The target was a PIN domain-containing protein.

Target sequence: MASKIFIDANVLLDFTLKRDNYPVTRQLFSHIVAGKVAAFVTPSVIHITAYWLVKAYGNSKTKEILLGLLAHIKVIDTSHEIVLNAISSRMTDIEDALQYYTALHFQTDYFISEDKKLKKSAIASLPVFTVKEFLALL

Starting minibinder sequence: MLSLTERLYYSLYLIYYFFPDGEKKLSDEEIKEFLKNAAKNIKKDENKKYTEEEVKEFVDEAFKKHPEISKYFEKSKPLLISSAIEILAN

Co-folded model of the target and the binder:
Amino acid sequence: MASKIFIDANVLLDFTLKRDNYPVTRQLFSHIVAGKVAAFVTPSVIHITAYWLVKAYGNSKTKEILLGLLAHIKVIDTSHEIVLNAISSRMTDIEDALQYYTALHFQTDYFISEDKKLKKSAIASLPVFTVKEFLALL
Amino acid sequence: MLSLTERLYYSLYLIYYFFPDGEKKLSDEEIKEFLKNAAKNIKKDENKKYTEEEVKEFVDEAFKKHPEISKYFEKSKPLLISSAIEILAN
Repeated sequence: MASKIFIDANVLLDFTLKRDNYPVTRQLFSHIVAGKVAAFVTPSVIHITAYWLVKAYGNSKTKEILLGLLAHIKVIDTSHEIVLNAISSRMTDIEDALQYYTALHFQTDYFISEDKKLKKSAIASLPVFTVKEFLALL
Repeated sequence: MLSLTERLYYSLYLIYYFFPDGEKKLSDEEIKEFLKNAAKNIKKDENKKYTEEEVKEFVDEAFKKHPEISKYFEKSKPLLISSAIEILAN
């Protein structure tokens, strides 16, 4: 059974904008596109990603990139109850809490982020790994 | 709602744009693996079975519509068709 991962917006941007961490994120996305890893995002991750991609590539190219990504990654919803759980949690960053608790409720196996503060706030059932840390498990 | 042609096109676009990046072409095995997974996702989402003829038309249409895809995957087109048929027509 393929591992289920949640991908935060910065990891997605590292790949799509070919930023400094692109070589590492390219390895991750090769596993996702091959179907060896099941990857999930929220609509807000797509929103954040699209904002920066439009600035870099314009609207038309951004749509093509996002539709290409969505052939391989899945969008999961954040219900009213997940929002209440996230905001009432000990996580001080509300955006992080919303993404983390959505991924937790969906029962993903790993939350993929470079955010060290988020990693320290993670609970045992959903650890936060960098892309490099996750690739070392494969 | 995206058509079969559009869904496969965007998957091929992602593969074309990000993975070869001009350094090294993707191997036939990589292309096959990536396309089979894209086709599995389409089948799962649409809960449909296609005929072999429909799948061939889908790939042909995507190639005609998008010259950059056609050029890059020209030699791999039979592999793309056979891989897509394996998943979408079975």

All structures and binding effects described here were computed, and would need experiments to confirm them.

## Candidate 1: positions 24 and 62

Substituting binder lysine 24 to glutamate and alanine 62 to valine gave a far better predicted binder than the start. Lys24, in a loop, had made no lasting contact, whereas Glu24 lay against target Arg26 and shared a backbone hydrogen bond with it. Reversing the charge near an arginine plausibly helped, although Val62, away from the target in helix 3, may also have contributed. This candidate became the template, the design on which further substitutions were made.

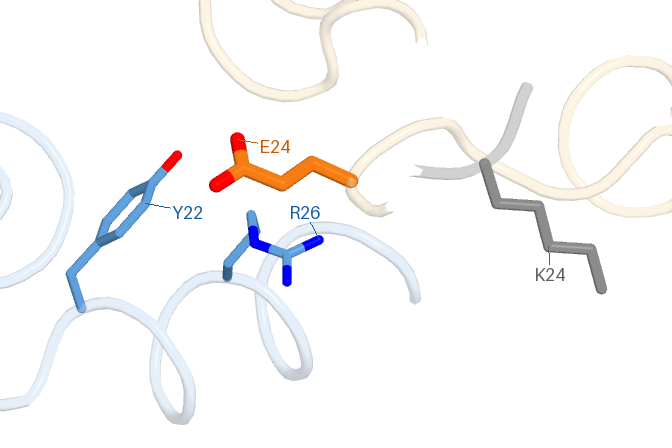
Lysine 24 (gray) to glutamate (orange) near target Tyr22 and Arg26 (blue), with the old binder overlaid on the new pose. Dashes in these pictures mark polar contacts in a single prediction; the discussion ignores those that don't recur across predictions.

## Candidate 2: positions 2 and 33

With leucine 2 to tyrosine and glutamate 33 to methionine, the design ranked lower than the template. Tyr2 made fuller contact with target Leu67, and Met33 rested on target Ala34 but gave up the salt bridge to target Lys36. Binder Ser11 also lost its hydrogen bonding to target His72. The added nonpolar contact apparently did not repay these polar losses.

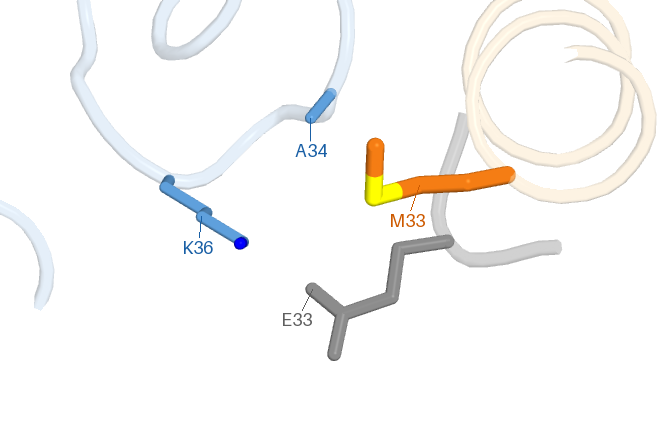
Glutamate 33 to methionine, with target Ala34 and Lys36.

## Candidate 3: positions 9 and 10

Changing tyrosine 9 to lysine and tyrosine 10 to isoleucine made the modelled interface deteriorate sharply. In helix 1, Tyr9 had hydrogen-bonded to target Glu64, which Lys9 only grazed despite its complementary charge. Ile10 kept target Leu67 and reached Ala71, but no longer covered Glu64. The broad tyrosine rings seemed to suit this stretch of target helix better than the flexible and branched replacements.

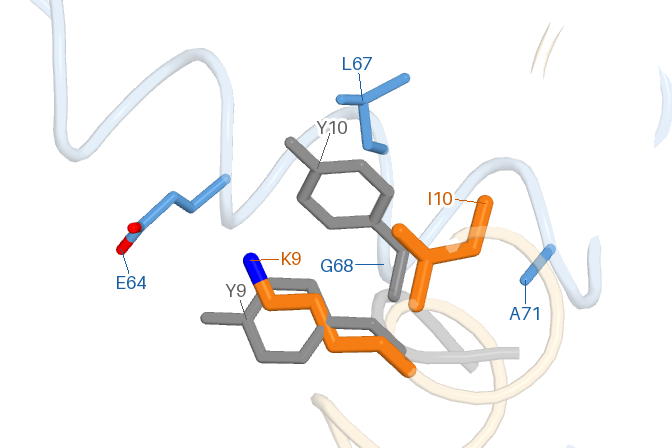
Tyrosine 9 to lysine and tyrosine 10 to isoleucine, with target Glu64, Leu67 and Ala71.

## Candidate 4: positions 13 and 30

The candidate carrying tyrosine 13 to glutamine and glutamate 30 to aspartate scored below the template. Tyr13 had lain across target Glu64 and Ile65, while Gln13 scarcely reached Glu64. The shorter Asp30 lost only a marginal contact with target Ser30, so removal of the aromatic ring was the likelier cause.

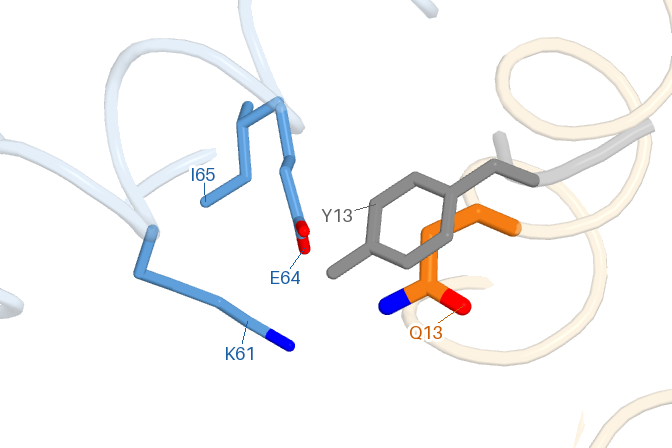
Tyrosine 13 to glutamine, with target Lys61, Glu64 and Ile65.

## Candidate 5: positions 19, 33 and 37

Phenylalanine 19 to aspartate, glutamate 33 to methionine and asparagine 37 to threonine together ranked far worse. No reliable complex was predicted, leaving only the old contacts as evidence. Phe19 had touched target Arg26, Phe29 and Ser30, Glu33 had paired with target Lys36, and Asn37 had hydrogen-bonded to the backbone of target Val33. Burying a carboxylate in place of the ring while disturbing both polar links was probably costly.

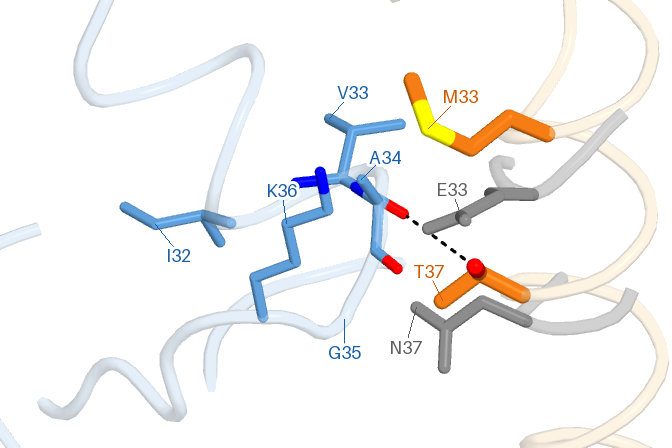
Asparagine 37 to threonine and glutamate 33 to methionine, with target Ile32 through Lys36.

## Candidate 6: positions 17, 18 and 58

After tyrosine 17 to isoleucine, phenylalanine 18 to valine and phenylalanine 58 to lysine, the modelled interface improved greatly. The binder shifted, and position 17 moved from target Lys61 and Ile65 to Phe15. Position 18 kept target Phe15 but exchanged Thr16, Lys18 and Ile65 for Phe29 and Ser30, its backbone hydrogen bond passing from target Tyr22 to Arg26.

Binder Leu14 and Phe19 both gained contact with target Val33, although Ser11 lost its hydrogen bonding to target His72. The smaller, branched side chains may have let helix 1 settle more snugly onto the hydrophobic surface. Lys58 made no lasting target contact, but an indirect contribution could not be excluded. All three substitutions entered the template.

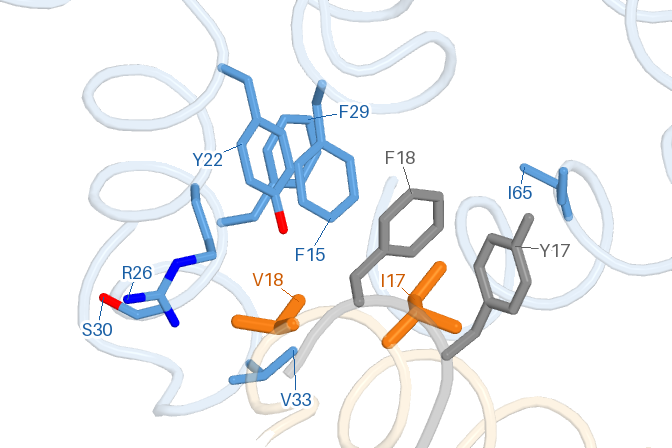
Phenylalanine 18 to valine and tyrosine 17 to isoleucine, with target Phe15, Arg26, Phe29, Ser30 and Ile65.

## Candidate 7: positions 14, 33 and 44

Combining leucine 14 to glutamate, glutamate 33 to glutamine and lysine 44 to alanine produced a much poorer predicted binder than the new template. Leu14 had nestled among target Val33, Gly68, Leu69 and His72. The binder moved and Glu14 touched only target Ala71, suggesting that this largely nonpolar site disfavored a charge. Gln33 met target Lys36 without a salt bridge, and position 44 stayed out of contact.

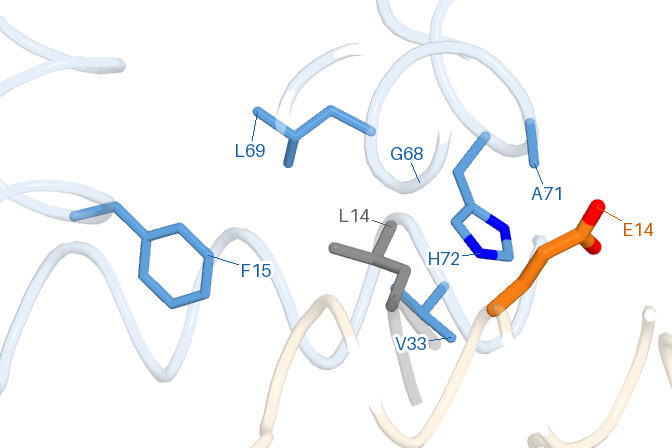
Leucine 14 to glutamate, with target Val33, Gly68, Leu69, Ala71 and His72.

## Candidate 8: positions 11 and 33

Serine 11 to glutamate, paired with glutamate 33 to tryptophan, scored far below the template. The binder could not be placed with confidence. Ser11 had just brushed target Ala71 and His72, where a longer, charged side chain may have lacked room, and tryptophan could not reproduce the salt bridge to target Lys36.

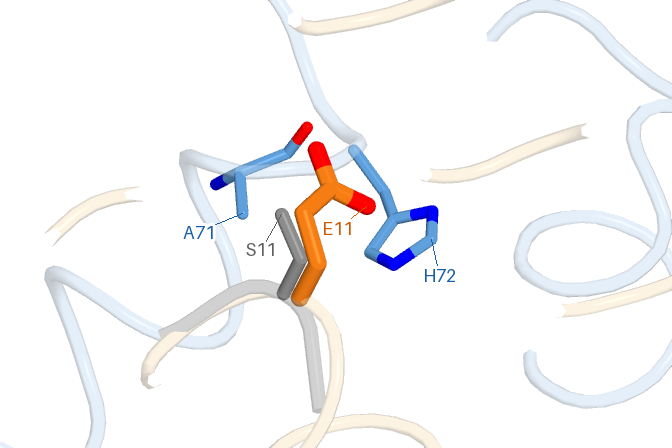
Serine 11 to glutamate, with target Ala71 and His72.

## Candidate 9: positions 38 and 41

With alanine 38 to lysine and asparagine 41 to serine, the candidate ranked much lower. Its binding geometry was uncertain. Both original helix 2 residues had only skimmed the target, Ala38 at target His72 and Asn41 at target Ala71 and His72. Such light contacts did not explain the result, though crowding by lysine was possible.

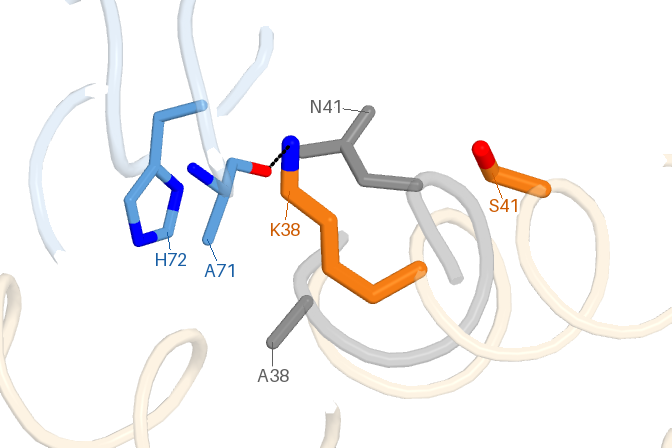
Alanine 38 to lysine and asparagine 41 to serine, with target Ala71 and His72.

## Candidate 10: positions 14, 33 and 41

Leucine 14 to proline, glutamate 33 to asparagine and asparagine 41 to serine yielded a far poorer predicted binder, with no dependable placement. Proline lacks the amide hydrogen that a helix needs, so it probably distorted helix 1 while removing leucine's contacts around target Val33 and Leu69. The neutral Asn33 also offered no countercharge to target Lys36.

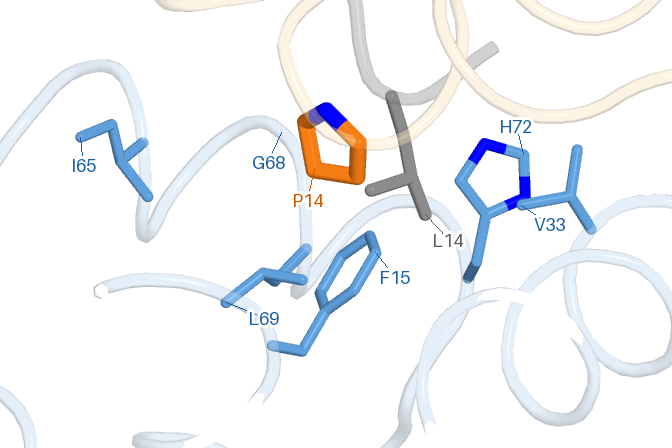
Leucine 14 to proline, with target Val33, Gly68, Leu69 and His72.

## Candidate 11: positions 17 and 18

On substituting isoleucine 17 to leucine and valine 18 to phenylalanine, the modelled interface deteriorated markedly. Leu17 left target Phe15 for Ile65, and Phe18 returned to its earlier site around target Thr16, Lys18 and Tyr22. Although the ring touched more residues than valine had, binder Leu14 lost target Val33 and binder Tyr9 lost target Glu64. Local gains appeared to come at the expense of fit along the helix.

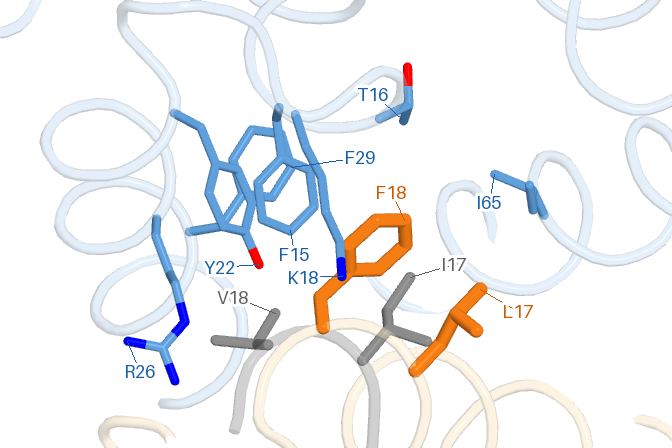
Valine 18 to phenylalanine and isoleucine 17 to leucine, with target Phe15, Thr16, Lys18, Tyr22 and Ile65.

## Candidate 12: positions 18 and 34

The pairing of valine 18 to lysine with phenylalanine 34 to tyrosine ranked far worse, and no trustworthy complex emerged. Val18 had sat against target Phe15 and Phe29, and Phe34 against target Val33 and Ala34. Both substitutions brought polar groups to nonpolar contacts, where shedding their water would probably go uncompensated.

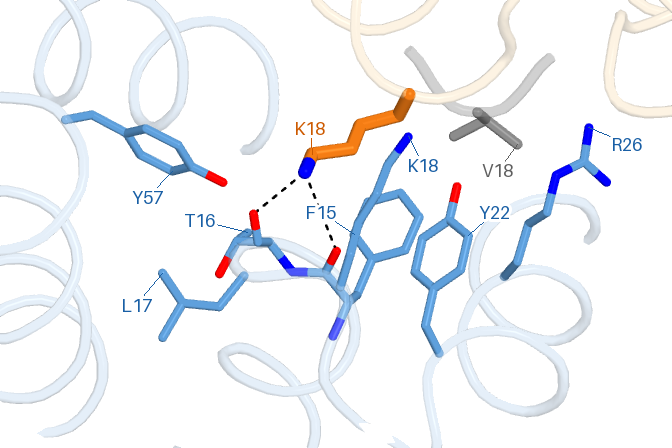
Valine 18 to lysine, with target Phe15, Lys18, Tyr22 and Arg26.

## Candidate 13: positions 17 and 37

A candidate with isoleucine 17 to arginine and asparagine 37 to aspartate scored far below the template. Arg17 traded target Phe15 for Tyr57 and Ile65, bringing its positive charge close to target Lys61. Asp37 hydrogen-bonded to target His72 but lost asparagine's bonds to the backbone of target Ile32 and Val33. Charge repulsion and the loss of an amide donor were both plausible penalties.

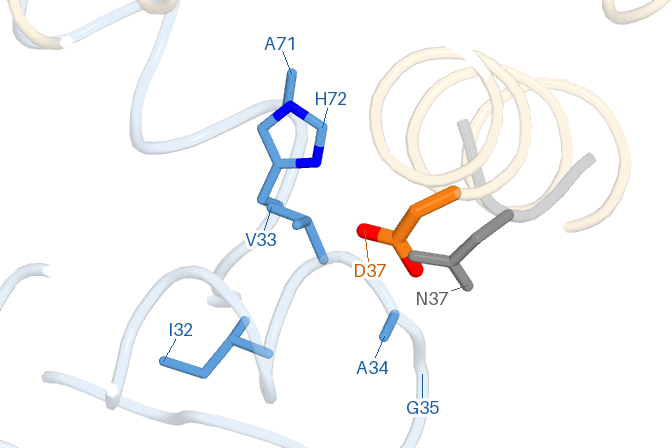
Asparagine 37 to aspartate, with target Ile32, Val33 and His72.

## Candidate 14: positions 9, 10 and 33

Tyrosine 9 to asparagine, tyrosine 10 to arginine and glutamate 33 to glutamine gave a design that ranked much lower. Its position on the target was unresolved. The tyrosines had together covered target Glu64, Leu67 and Gly68, and Glu33 had paired with target Lys36. As in candidate 3, a positive charge introduced near Glu64 did not appear to make up for what was removed.

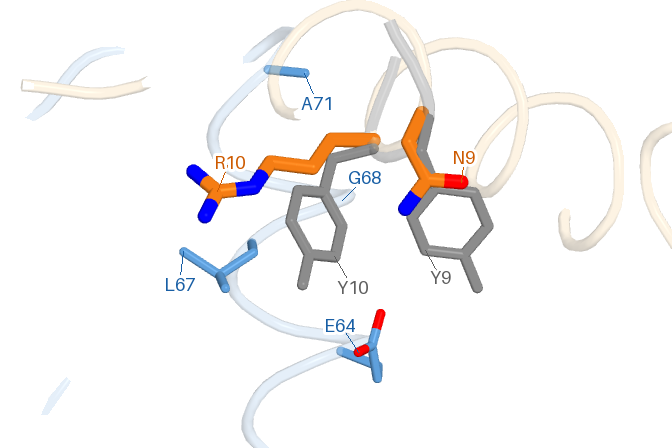
Tyrosine 10 to arginine and tyrosine 9 to asparagine, with target Glu64, Leu67 and Gly68.

## Candidate 15: positions 11, 15 and 34

Substituting serine 11 to leucine, isoleucine 15 to tyrosine and phenylalanine 34 to arginine made a much poorer predicted binder, without a well-defined binding mode. Ile15 and Phe34 had converged on target Val33 from separate helices. Extra bulk and charge may have disrupted that arrangement, and Leu11 may have crowded target Ala71 and His72.

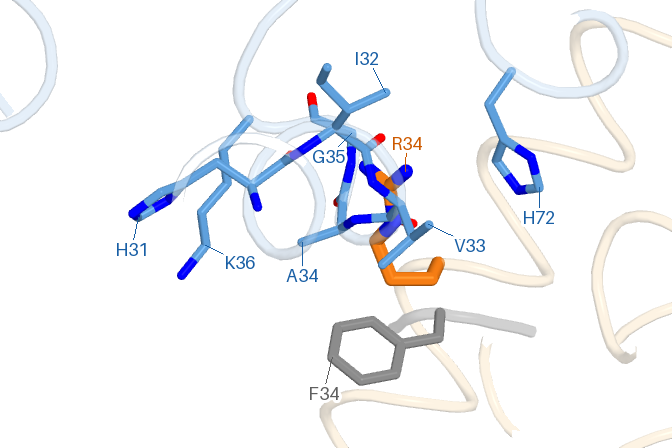
Phenylalanine 34 to arginine, overlaid on the earlier design's pose, with target Val33, Ala34 and His72.

## Candidate 16: positions 18, 25 and 41

With valine 18 to phenylalanine, lysine 25 to glutamate and asparagine 41 to phenylalanine, the modelled interface deteriorated greatly. Glu25 gained a salt bridge to target Arg26, and Phe41 met target Leu70 and Ala71. However, Phe18 again lay near target Thr16 and Tyr22, while binder Tyr9 lost target Glu64 and binder Leu14 lost target Val33. The resemblance to candidate 11 implicated the large ring at position 18, though it was never tested alone.

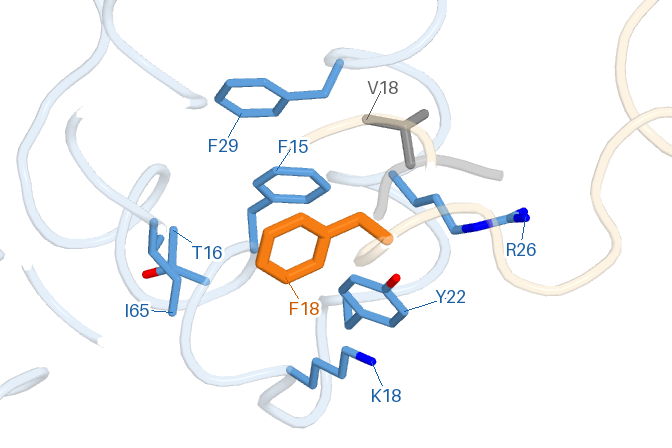
Valine 18 to phenylalanine, with target Phe15, Thr16, Tyr22, Arg26 and Ile65.

## What the predictions favored

Candidate 6 was the best design, ranking far higher than the start with a confidently modelled interface. It carried tyrosine 17 to isoleucine, phenylalanine 18 to valine, lysine 24 to glutamate, phenylalanine 58 to lysine and alanine 62 to valine.

Final minibinder sequence: MLSLTERLYYSLYLIYIVFPDGEEKLSDEEIKEFLKNAAKNIKKDENKKYTEEEVKEKVDEVFKKHPEISKYFEKSKPLLISSAIEILAN

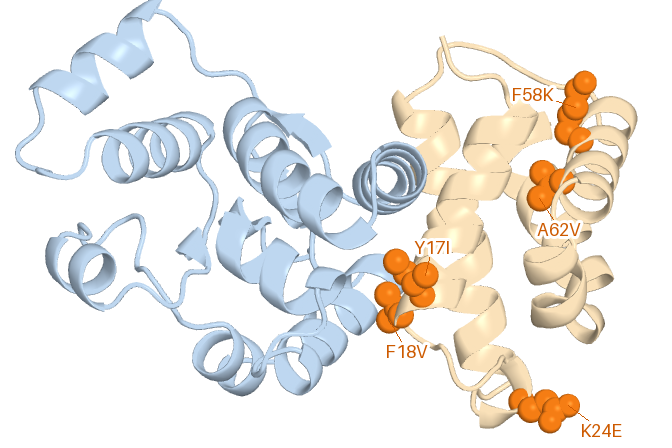
The final complex, with the target pale blue, the binder pale orange and side chains that differ from the start as orange spheres.

Because substitutions came in groups, preferences at single positions remained inferences. The predictions favored a hydrophobic center, with compact, branched Ile17 and Val18 against target Phe15, and binder Leu14, Ile15, Phe19 and Phe34 around target Val33. Beside it, they favored tyrosines at binder positions 9, 10 and 13 over target Glu64 and its neighbors. Helix 2 supplied the polar links: an amide at position 37 for the backbone of target Ile32 and Val33, and acids at 33 and 45 for target Lys36 and Lys74, although Asp45 was never varied.

The predictions disfavored candidates that put charge at binder positions 14, 17, 18, 19 or 34, placed proline in helix 1, enlarged the small residues at 11 or 38, or removed the tyrosines around target Glu64 or the acid at 33. They also favored valine over phenylalanine at position 18, where the fit of the whole helix seemed to matter more than the reach of one side chain.